Student: How does a binder cover a site where aromatic rings and leucines lie among charged groups and serines? It has to fit the greasy parts without leaving the polar ones short of partners. The target is a Panacea domain-containing protein from Bacillales, and the binder is a nanobody.

Target sequence: MTLNKNGRFNASEVAAYIVQKFNEKGMYLDHLKLQKILYFITLDWVREYGEYPYKQATEMWKLGPVVRSVYSEYRTNGYSQIVEQPTTLIVNNDGMRFGKHEVANFDLPESALVDKVISKYGEMNSFDLVDITHDHSPWKRKEEDIRSGVSNIEYTFDDYQEAINELKW

Starting nanobody: EVQLVESGGGQVETGGSLRLSCQASGSGFSGYIAAWFRQRPGKEREFVATIASDGGYATYGSSVKGRFTISRDNAKSTVYLQMNSLKPEDTAVYYCYAATLEEYSWGQGTQVTVSS

The two are predicted to dock like this:
Amino acid sequence: MTLNKNGRFNASEVAAYIVQKFNEKGMYLDHLKLQKILYFITLDWVREYGEYPYKQATEMWKLGPVVRSVYSEYRTNGYSQIVEQPTTLIVNNDGMRFGKHEVANFDLPESALVDKVISKYGEMNSFDLVDITHDHSPWKRKEEDIRSGVSNIEYTFDDYQEAINELKW
Amino acid sequence: EVQLVESGGGQVETGGSLRLSCQASGSGFSGYIAAWFRQRPGKEREFVATIASDGGYATYGSSVKGRFTISRDNAKSTVYLQMNSLKPEDTAVYYCYAATLEEYSWGQGTQVTVSS
Repeated sequence: MTLNKNGRFNASEVAAYIVQKFNEKGMYLDHLKLQKILYFITLDWVREYGEYPYKQATEMWKLGPVVRSVYSEYRTNGYSQIVEQPTTLIVNNDGMRFGKHEVANFDLPESALVDKVISKYGEMNSFDLVDITHDHSPWKRKEEDIRSGVSNIEYTFDDYQEAINELKW
Repeated sequence: EVQLVESGGGQVETGGSLRLSCQASGSGFSGYIAAWFRQRPGKEREFVATIASDGGYATYGSSVKGRFTISRDNAKSTVYLQMNSLKPEDTAVYYCYAATLEEYSWGQGTQVTVSS
């Protein structure tokens, strides 16, 4: 796993924001959808700002893009509805504690961008979202390797630019 | 990993009903999202229904909503699709599907034919 950039957030903070927004809107969220929403946020963020929204890399898995640290944190939920962010081990400069990550504190233009992504994809079923990510050229180009078990395949900045050009408006 | 076997397909008249079953074997089925997909002749596979791993939430494709019901019994490692008010357009091979972020499995499919 590679930490590519000094993105302003941790992916877990963005995931917490997504959980909060799904609750506010009364929409169904599972772990599969959570990971896809993170990916679509990254695409729009890179398009708008030319940089990553969070520090963690996104990997190419059999069911599409995954942020591994978020995967580890949300494993305890299985694939039932996510109704709250998990309590997890948080490591920072002051040590380790069990708790919940802070919710990402977006400024107004940032929250508008993220909320638009959530509105666009949030009511789609999780497998339709997976299919969209599979149809993006970066994942499709790696499909044989992914299905044969090659691990640690990460999206690059160029991969995101390619996928952005494939988004449907 | 799980293996999936569908049953319950067959011929039925328009307006009729049919119940598909999908038996899972292997470990951990209760940890998977389950779904049904279908493939009409000459068409791409399309989503029919999905159900959360605990059975607590289901969603449906627009063409089947209100007519089809997905359910699961984790104690029996089984997923069901109750198909009511069947139309000739529902004629397809129906596939059971189970997935996590890490792994997925497809059944071999069962043919449903709706005659006019």

Tutor: The structures and outcomes here are all computed predictions, and none comes from an assay. Numbering runs sequentially along each chain, without an antibody scheme.

At the start, the binder's CDR3 loop places L101 among target H31, L32, Q35, W61, V66, Y71 and Y79, while its Y104 reaches target L63 and R147. CDR2 lies along target Y28, Y79 and S80. Binder I33, A35, F37, T50, Y97 and A99 surround target F127.

Student: Should Y104Q, in CDR3, be considered a gain-of-binding variant?

Tutor: No, it is predicted to lose a great deal of binding. The tyrosine rests against target L63 and R147 and hydrogen-bonds to the arginine, whereas glutamine keeps only L63. Binder S53 also loses a hydrogen bond to target S80. Glutamine can form hydrogen bonds, but it probably lacks the reach and flat surface needed here. The starting sequence remains the working design.

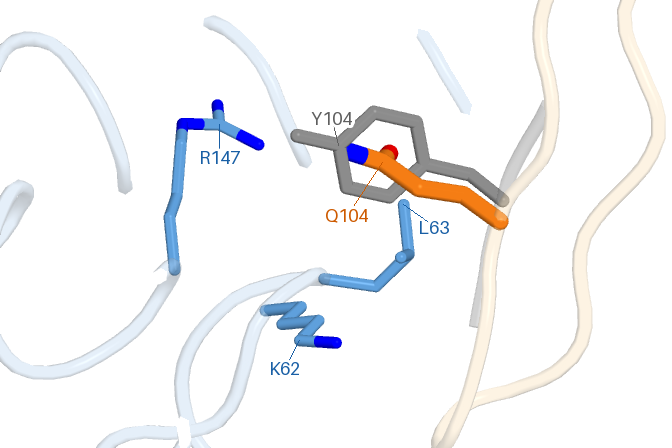
Y104Q beside target K62, L63 and R147, with the old side chain in gray, the new one in orange and target residues in blue. Here and below, any dashes link polar atoms that lie close in one sampled model; some don't hold up in repeat predictions, and the text doesn't count them.

Student: Should Y97H, also in CDR3, go into the affinity-maturation round?

Tutor: It is optional, since predicted binding seems unaffected. Histidine lies against target F127 just as tyrosine does, which suggests that a smaller ring can serve and that the tyrosine hydroxyl adds little. The working design keeps Y97.

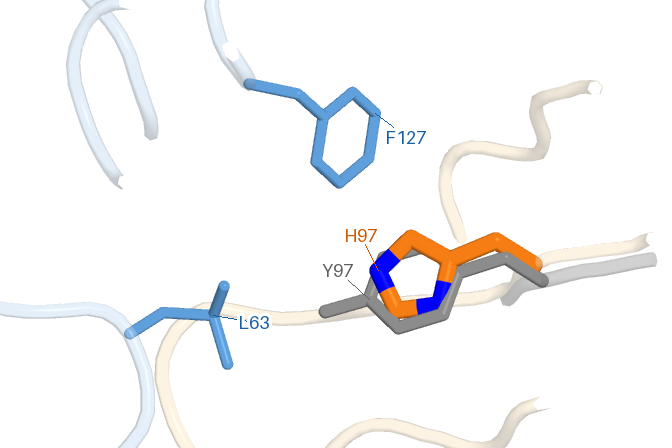
Y97H with target L63 and F127.

Student: What does S53A, in CDR2, do to complex formation?

Tutor: Complex formation is predicted to be favoured. The serine hydroxyl hydrogen-bonds to the backbone of target Y79 and S80 and to the S80 side chain. Alanine gives up those bonds, but keeps both the packing and the backbone-to-backbone hydrogen bond with Y79. Binder I33 also gains contact with target D30. A hydroxyl must shed water to enter an interface, and its bonds here may not repay that cost. S53A joins the working design.

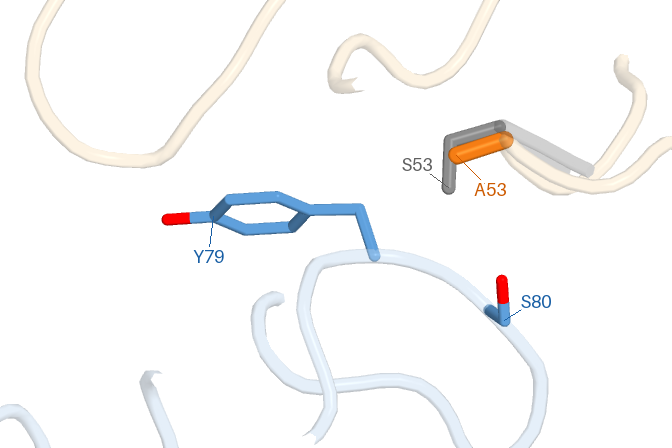
S53A with target Y79 and S80.

Student: What is the verdict on Y97W?

Tutor: Detrimental, according to the prediction. Tryptophan still meets target F127, but binder I33, T50 and A99 all lose touch with that ring. The larger side chain seems to disturb the surrounding cluster without finding a new partner, so Y97 stays.

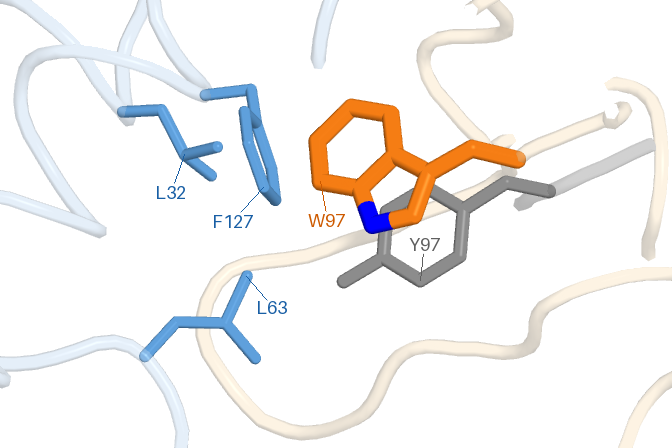
Y97W with target L32, L63 and F127.

Student: Is A53T an upgrade?

Tutor: No, it is modelled as a large downgrade. Threonine restores the side-chain hydrogen bonds that serine makes to target Y79 and S80, but loses the backbone-to-backbone bond with Y79. Binder I33 also leaves target D30. Threonine's branch may prevent the close backbone approach that both serine and alanine allow. The working design retains A53.

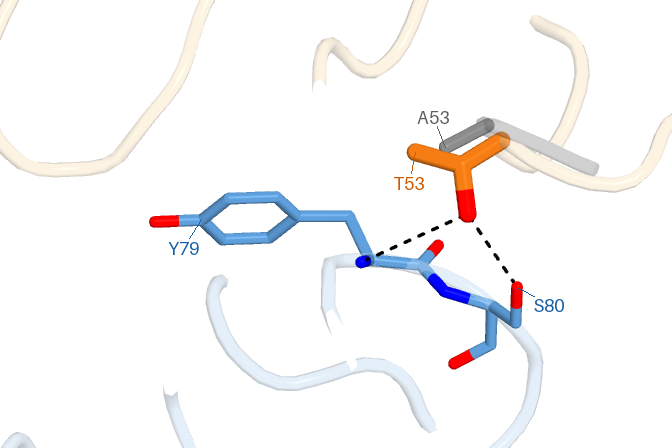
A53T with target Y79 and S80.

Student: Does D54Y, next along CDR2, count as a gain-of-binding variant?

Tutor: No, predicted binding falls sharply. Aspartate sits against target S80 and hydrogen-bonds to it through both backbone and side chain, while tyrosine only grazes it. Binder A53 gains a backbone hydrogen bond to S80 and binder Y57 reaches target Q81, but these apparently cannot replace a short, well-placed acceptor. D54 stays.

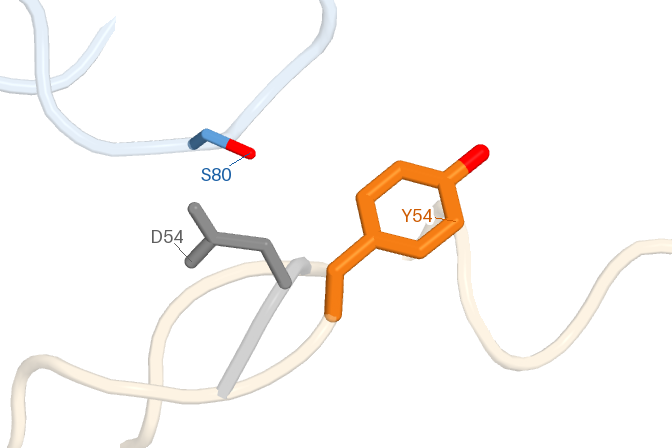
D54Y with target S80.

Student: Does T50E, in CDR2, belong in the affinity-maturation round?

Tutor: Yes, it is expected to boost binding. Threonine only rests against target F127. Glutamate keeps that contact and adds a hydrogen bond to the backbone of target S126. It also comes close to target D30, another negative charge, and binder I33 loses its contact with D30. The bond made possible by the longer side chain plausibly outweighs the repulsion. The working design is now S53A/T50E.

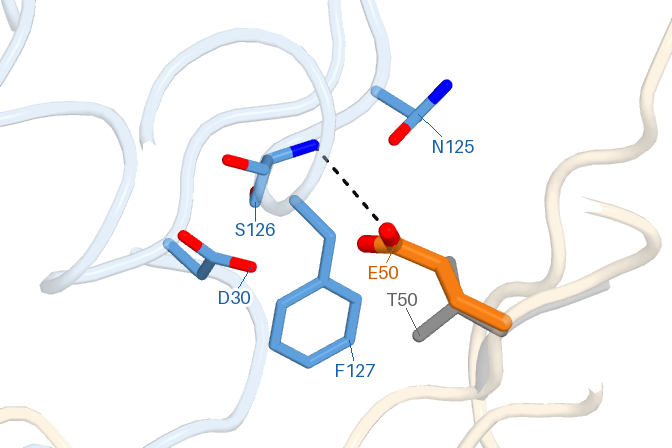
T50E with target D30, N125, S126 and F127.

Student: How would Y104L affect complex formation?

Tutor: Complex formation is predicted to be disfavoured. In this design the tyrosine touches target K62, L63 and R147 and hydrogen-bonds to R147. Leucine, like glutamine, keeps only L63. Since a polar and a greasy replacement both fall short, the site seems to prefer tyrosine's long ring tipped with a hydroxyl. Y104 is kept.

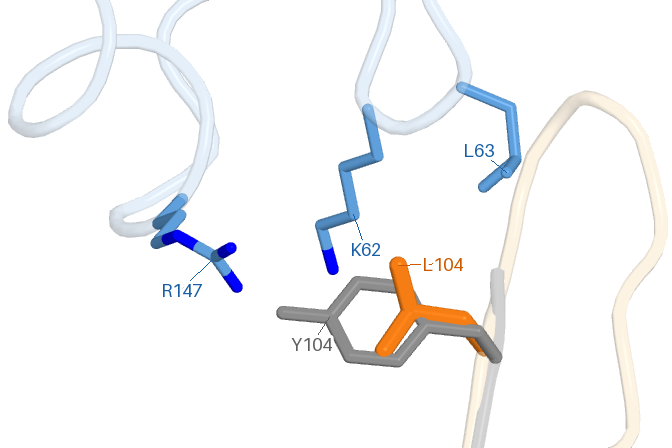
Y104L with target K62, L63 and R147.

Student: And the verdict on T100S, in CDR3?

Tutor: It is computed to be detrimental. Both residues lie against target Y79, and binder I33 regains target D30, so the contacts do not explain the loss. Threonine's extra methyl may help shape the loop, but that is a guess. T100 remains.

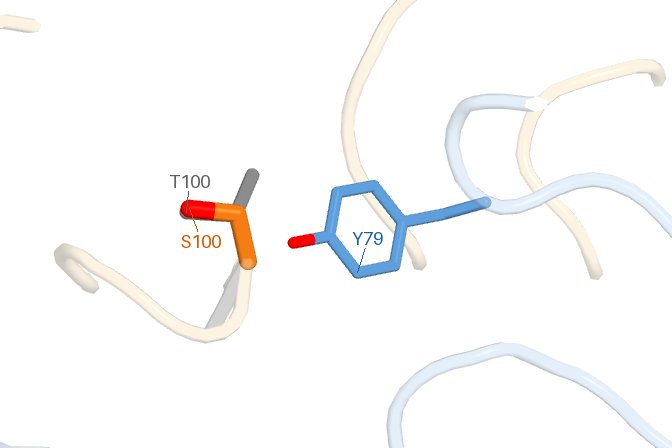
T100S with target Y79.

Student: Is Y97W an upgrade on the S53A/T50E background?

Tutor: Yes, here it is a predicted upgrade. Tyrosine touches only target F127, whereas tryptophan spans S126 and F127. Binder I33 and E50 shift their packing from F127 to S126, binder A35 leaves F127, and binder A52 gains target Y28.

The only sequence difference from the earlier Y97W candidate is T50E. Perhaps glutamate's hold on S126 lets the neighbours settle around the larger ring. An edit's value can therefore depend on what surrounds it. The working design becomes S53A/T50E/Y97W.

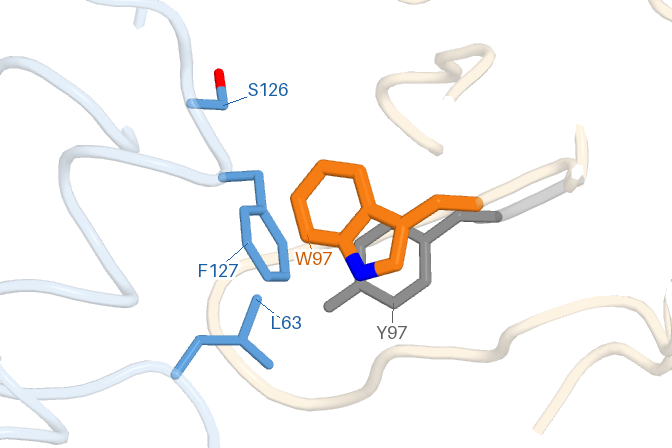
Y97W with target L63, S126 and F127.

Student: Would I33N, in CDR1, be a gain-of-binding variant?

Tutor: No, a large loss of binding is predicted. Isoleucine fits against target L32, Y79 and S126. Asparagine keeps L32 and forms a hydrogen bond to target D30, but loses the other two. A polar amide seems a poor trade for hydrocarbon that bridges these parts of the site, so I33 stays.

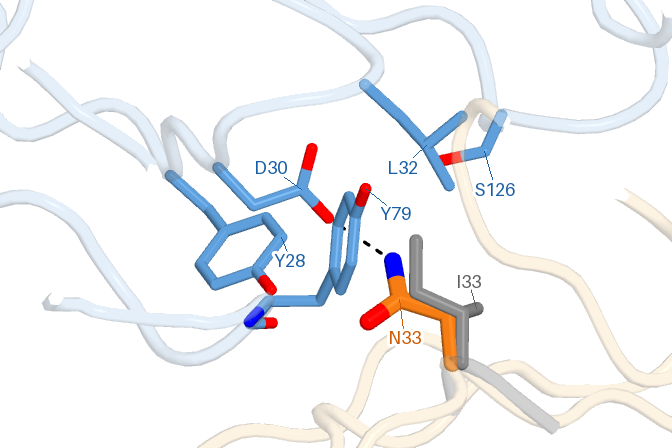
I33N with target Y28, D30, L32, Y79 and S126.

Student: Should L101V, in CDR3, go forward for affinity maturation?

Tutor: No, it seems to undermine modelled binding severely. Leucine now nestles among target H31, L32, Q35, V66, Y71 and Y79, and its backbone hydrogen-bonds to Y79. Valine touches target W61 but loses Q35 and both interactions with Y79. The effect spreads: binder I33 leaves target Y79 and S126, and binder A53 loses its backbone bond to Y79. Valine is also hydrophobic, so its shorter reach and earlier branch are the likely trouble. L101 is retained.

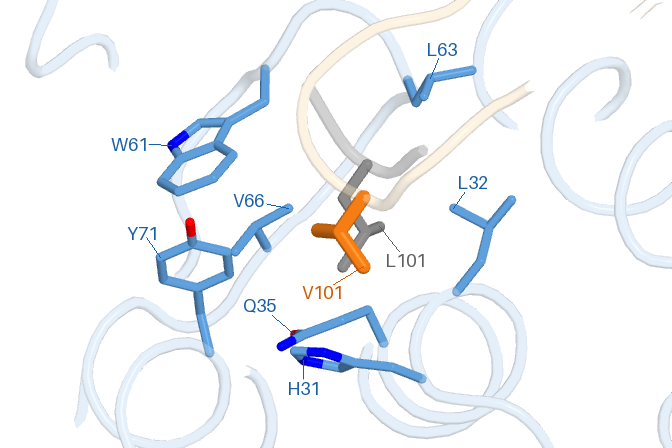
L101V with target H31, L32, Q35, W61, L63, V66 and Y71.

Student: What happens to complex formation with Y57M, in CDR2?

Tutor: It is predicted to be disfavoured. Tyrosine rests on target Y28, and methionine touches target M27 and Q81 as well. Other contacts appear nearby, but binder D54 loses its hydrogen bonds to target S80, and binder I33 leaves target S126. Touching more residues apparently does not make up for those losses. Y57 stays.

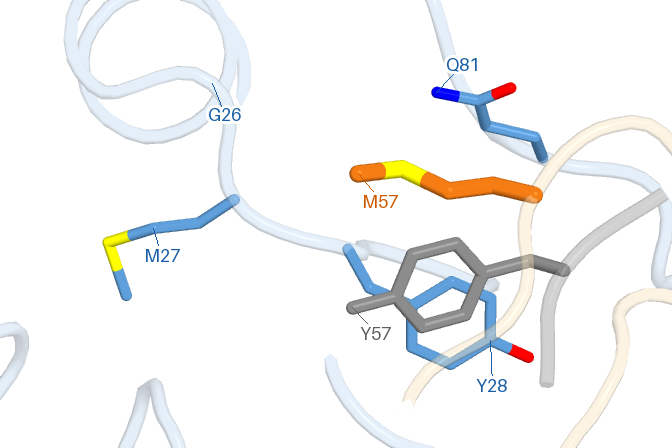
Y57M with target G26, M27, Y28 and Q81.

Student: What is the verdict on Y57R?

Tutor: Strongly detrimental in the prediction. Arginine still contacts target Y28, while binder D54 loses its backbone hydrogen bond to target S80. That hardly explains the size of the drop. Both replacements are flexible and both disturb D54, so a rigid ring against Y28 may help position CDR2. The working design is unchanged.

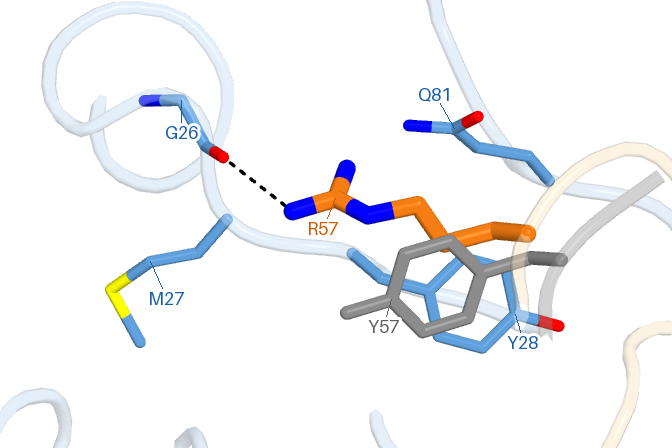
Y57R with target G26, M27, Y28 and Q81.

Student: Is W97I an upgrade?

Tutor: No, it is a predicted downgrade. Isoleucine keeps target F127 but loses S126. Binder I33 and A35 return to F127, while I33 and E50 stop packing against S126, and binder D54 loses its backbone bond to target S80. With E50 present, the broad tryptophan ring seems to support an arrangement that a smaller aliphatic side chain cannot. W97 stays.

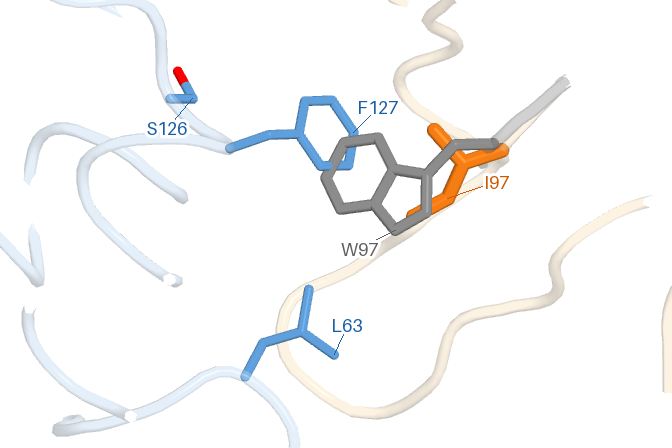
W97I with target L63, S126 and F127.

Student: Which design comes out best overall?

Tutor: The one carrying T50E/S53A/Y97W. It is predicted to bind far better than the starting nanobody, and its interface is modelled with confidence.

Final sequence: EVQLVESGGGQVETGGSLRLSCQASGSGFSGYIAAWFRQRPGKEREFVAEIAADGGYATYGSSVKGRFTISRDNAKSTVYLQMNSLKPEDTAVYYCWAATLEEYSWGQGTQVTVSS

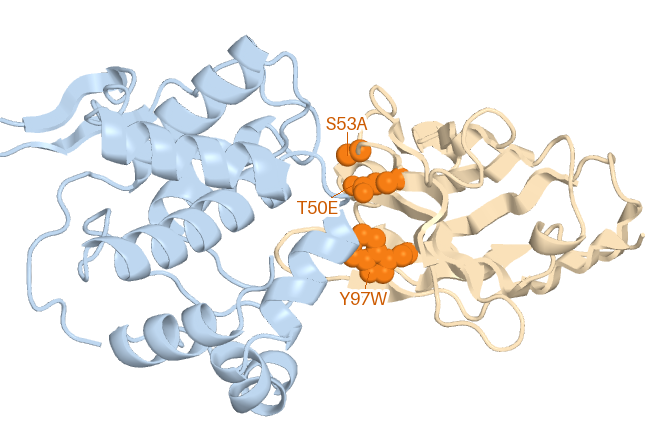
The whole final complex, with the target in pale blue, the binder in pale orange and the side chains changed by T50E/S53A/Y97W as orange spheres.

Student: So what does this target want from a binder?

Tutor: The predictions favour hydrophobic side chains of a particular shape at the centre: leucine at binder position 101, in the pocket lined by target L32, V66, Y71 and Y79, and isoleucine at 33, bridging target L32, Y79 and S126. They favour tyrosine at 104 for target L63 and R147, and at 57 for target Y28.

Along target Y79 and S80, they prefer compact binder residues: alanine at 53, where the backbones pair, aspartate at 54 for hydrogen bonding, and threonine over serine at 100. At target S126 and F127, they favour glutamate at binder position 50 with tryptophan at 97, the tryptophan helping only once the glutamate is present.

They argue against shortening binder L101, putting a polar amide at 33, adding a branch at 53 or bulk at 54, and trading the rings at 57 and 104 for flexible chains. An added contact or hydrogen bond is predicted to be a poor bargain when it loosens the binder's hold on target Y79 and S80.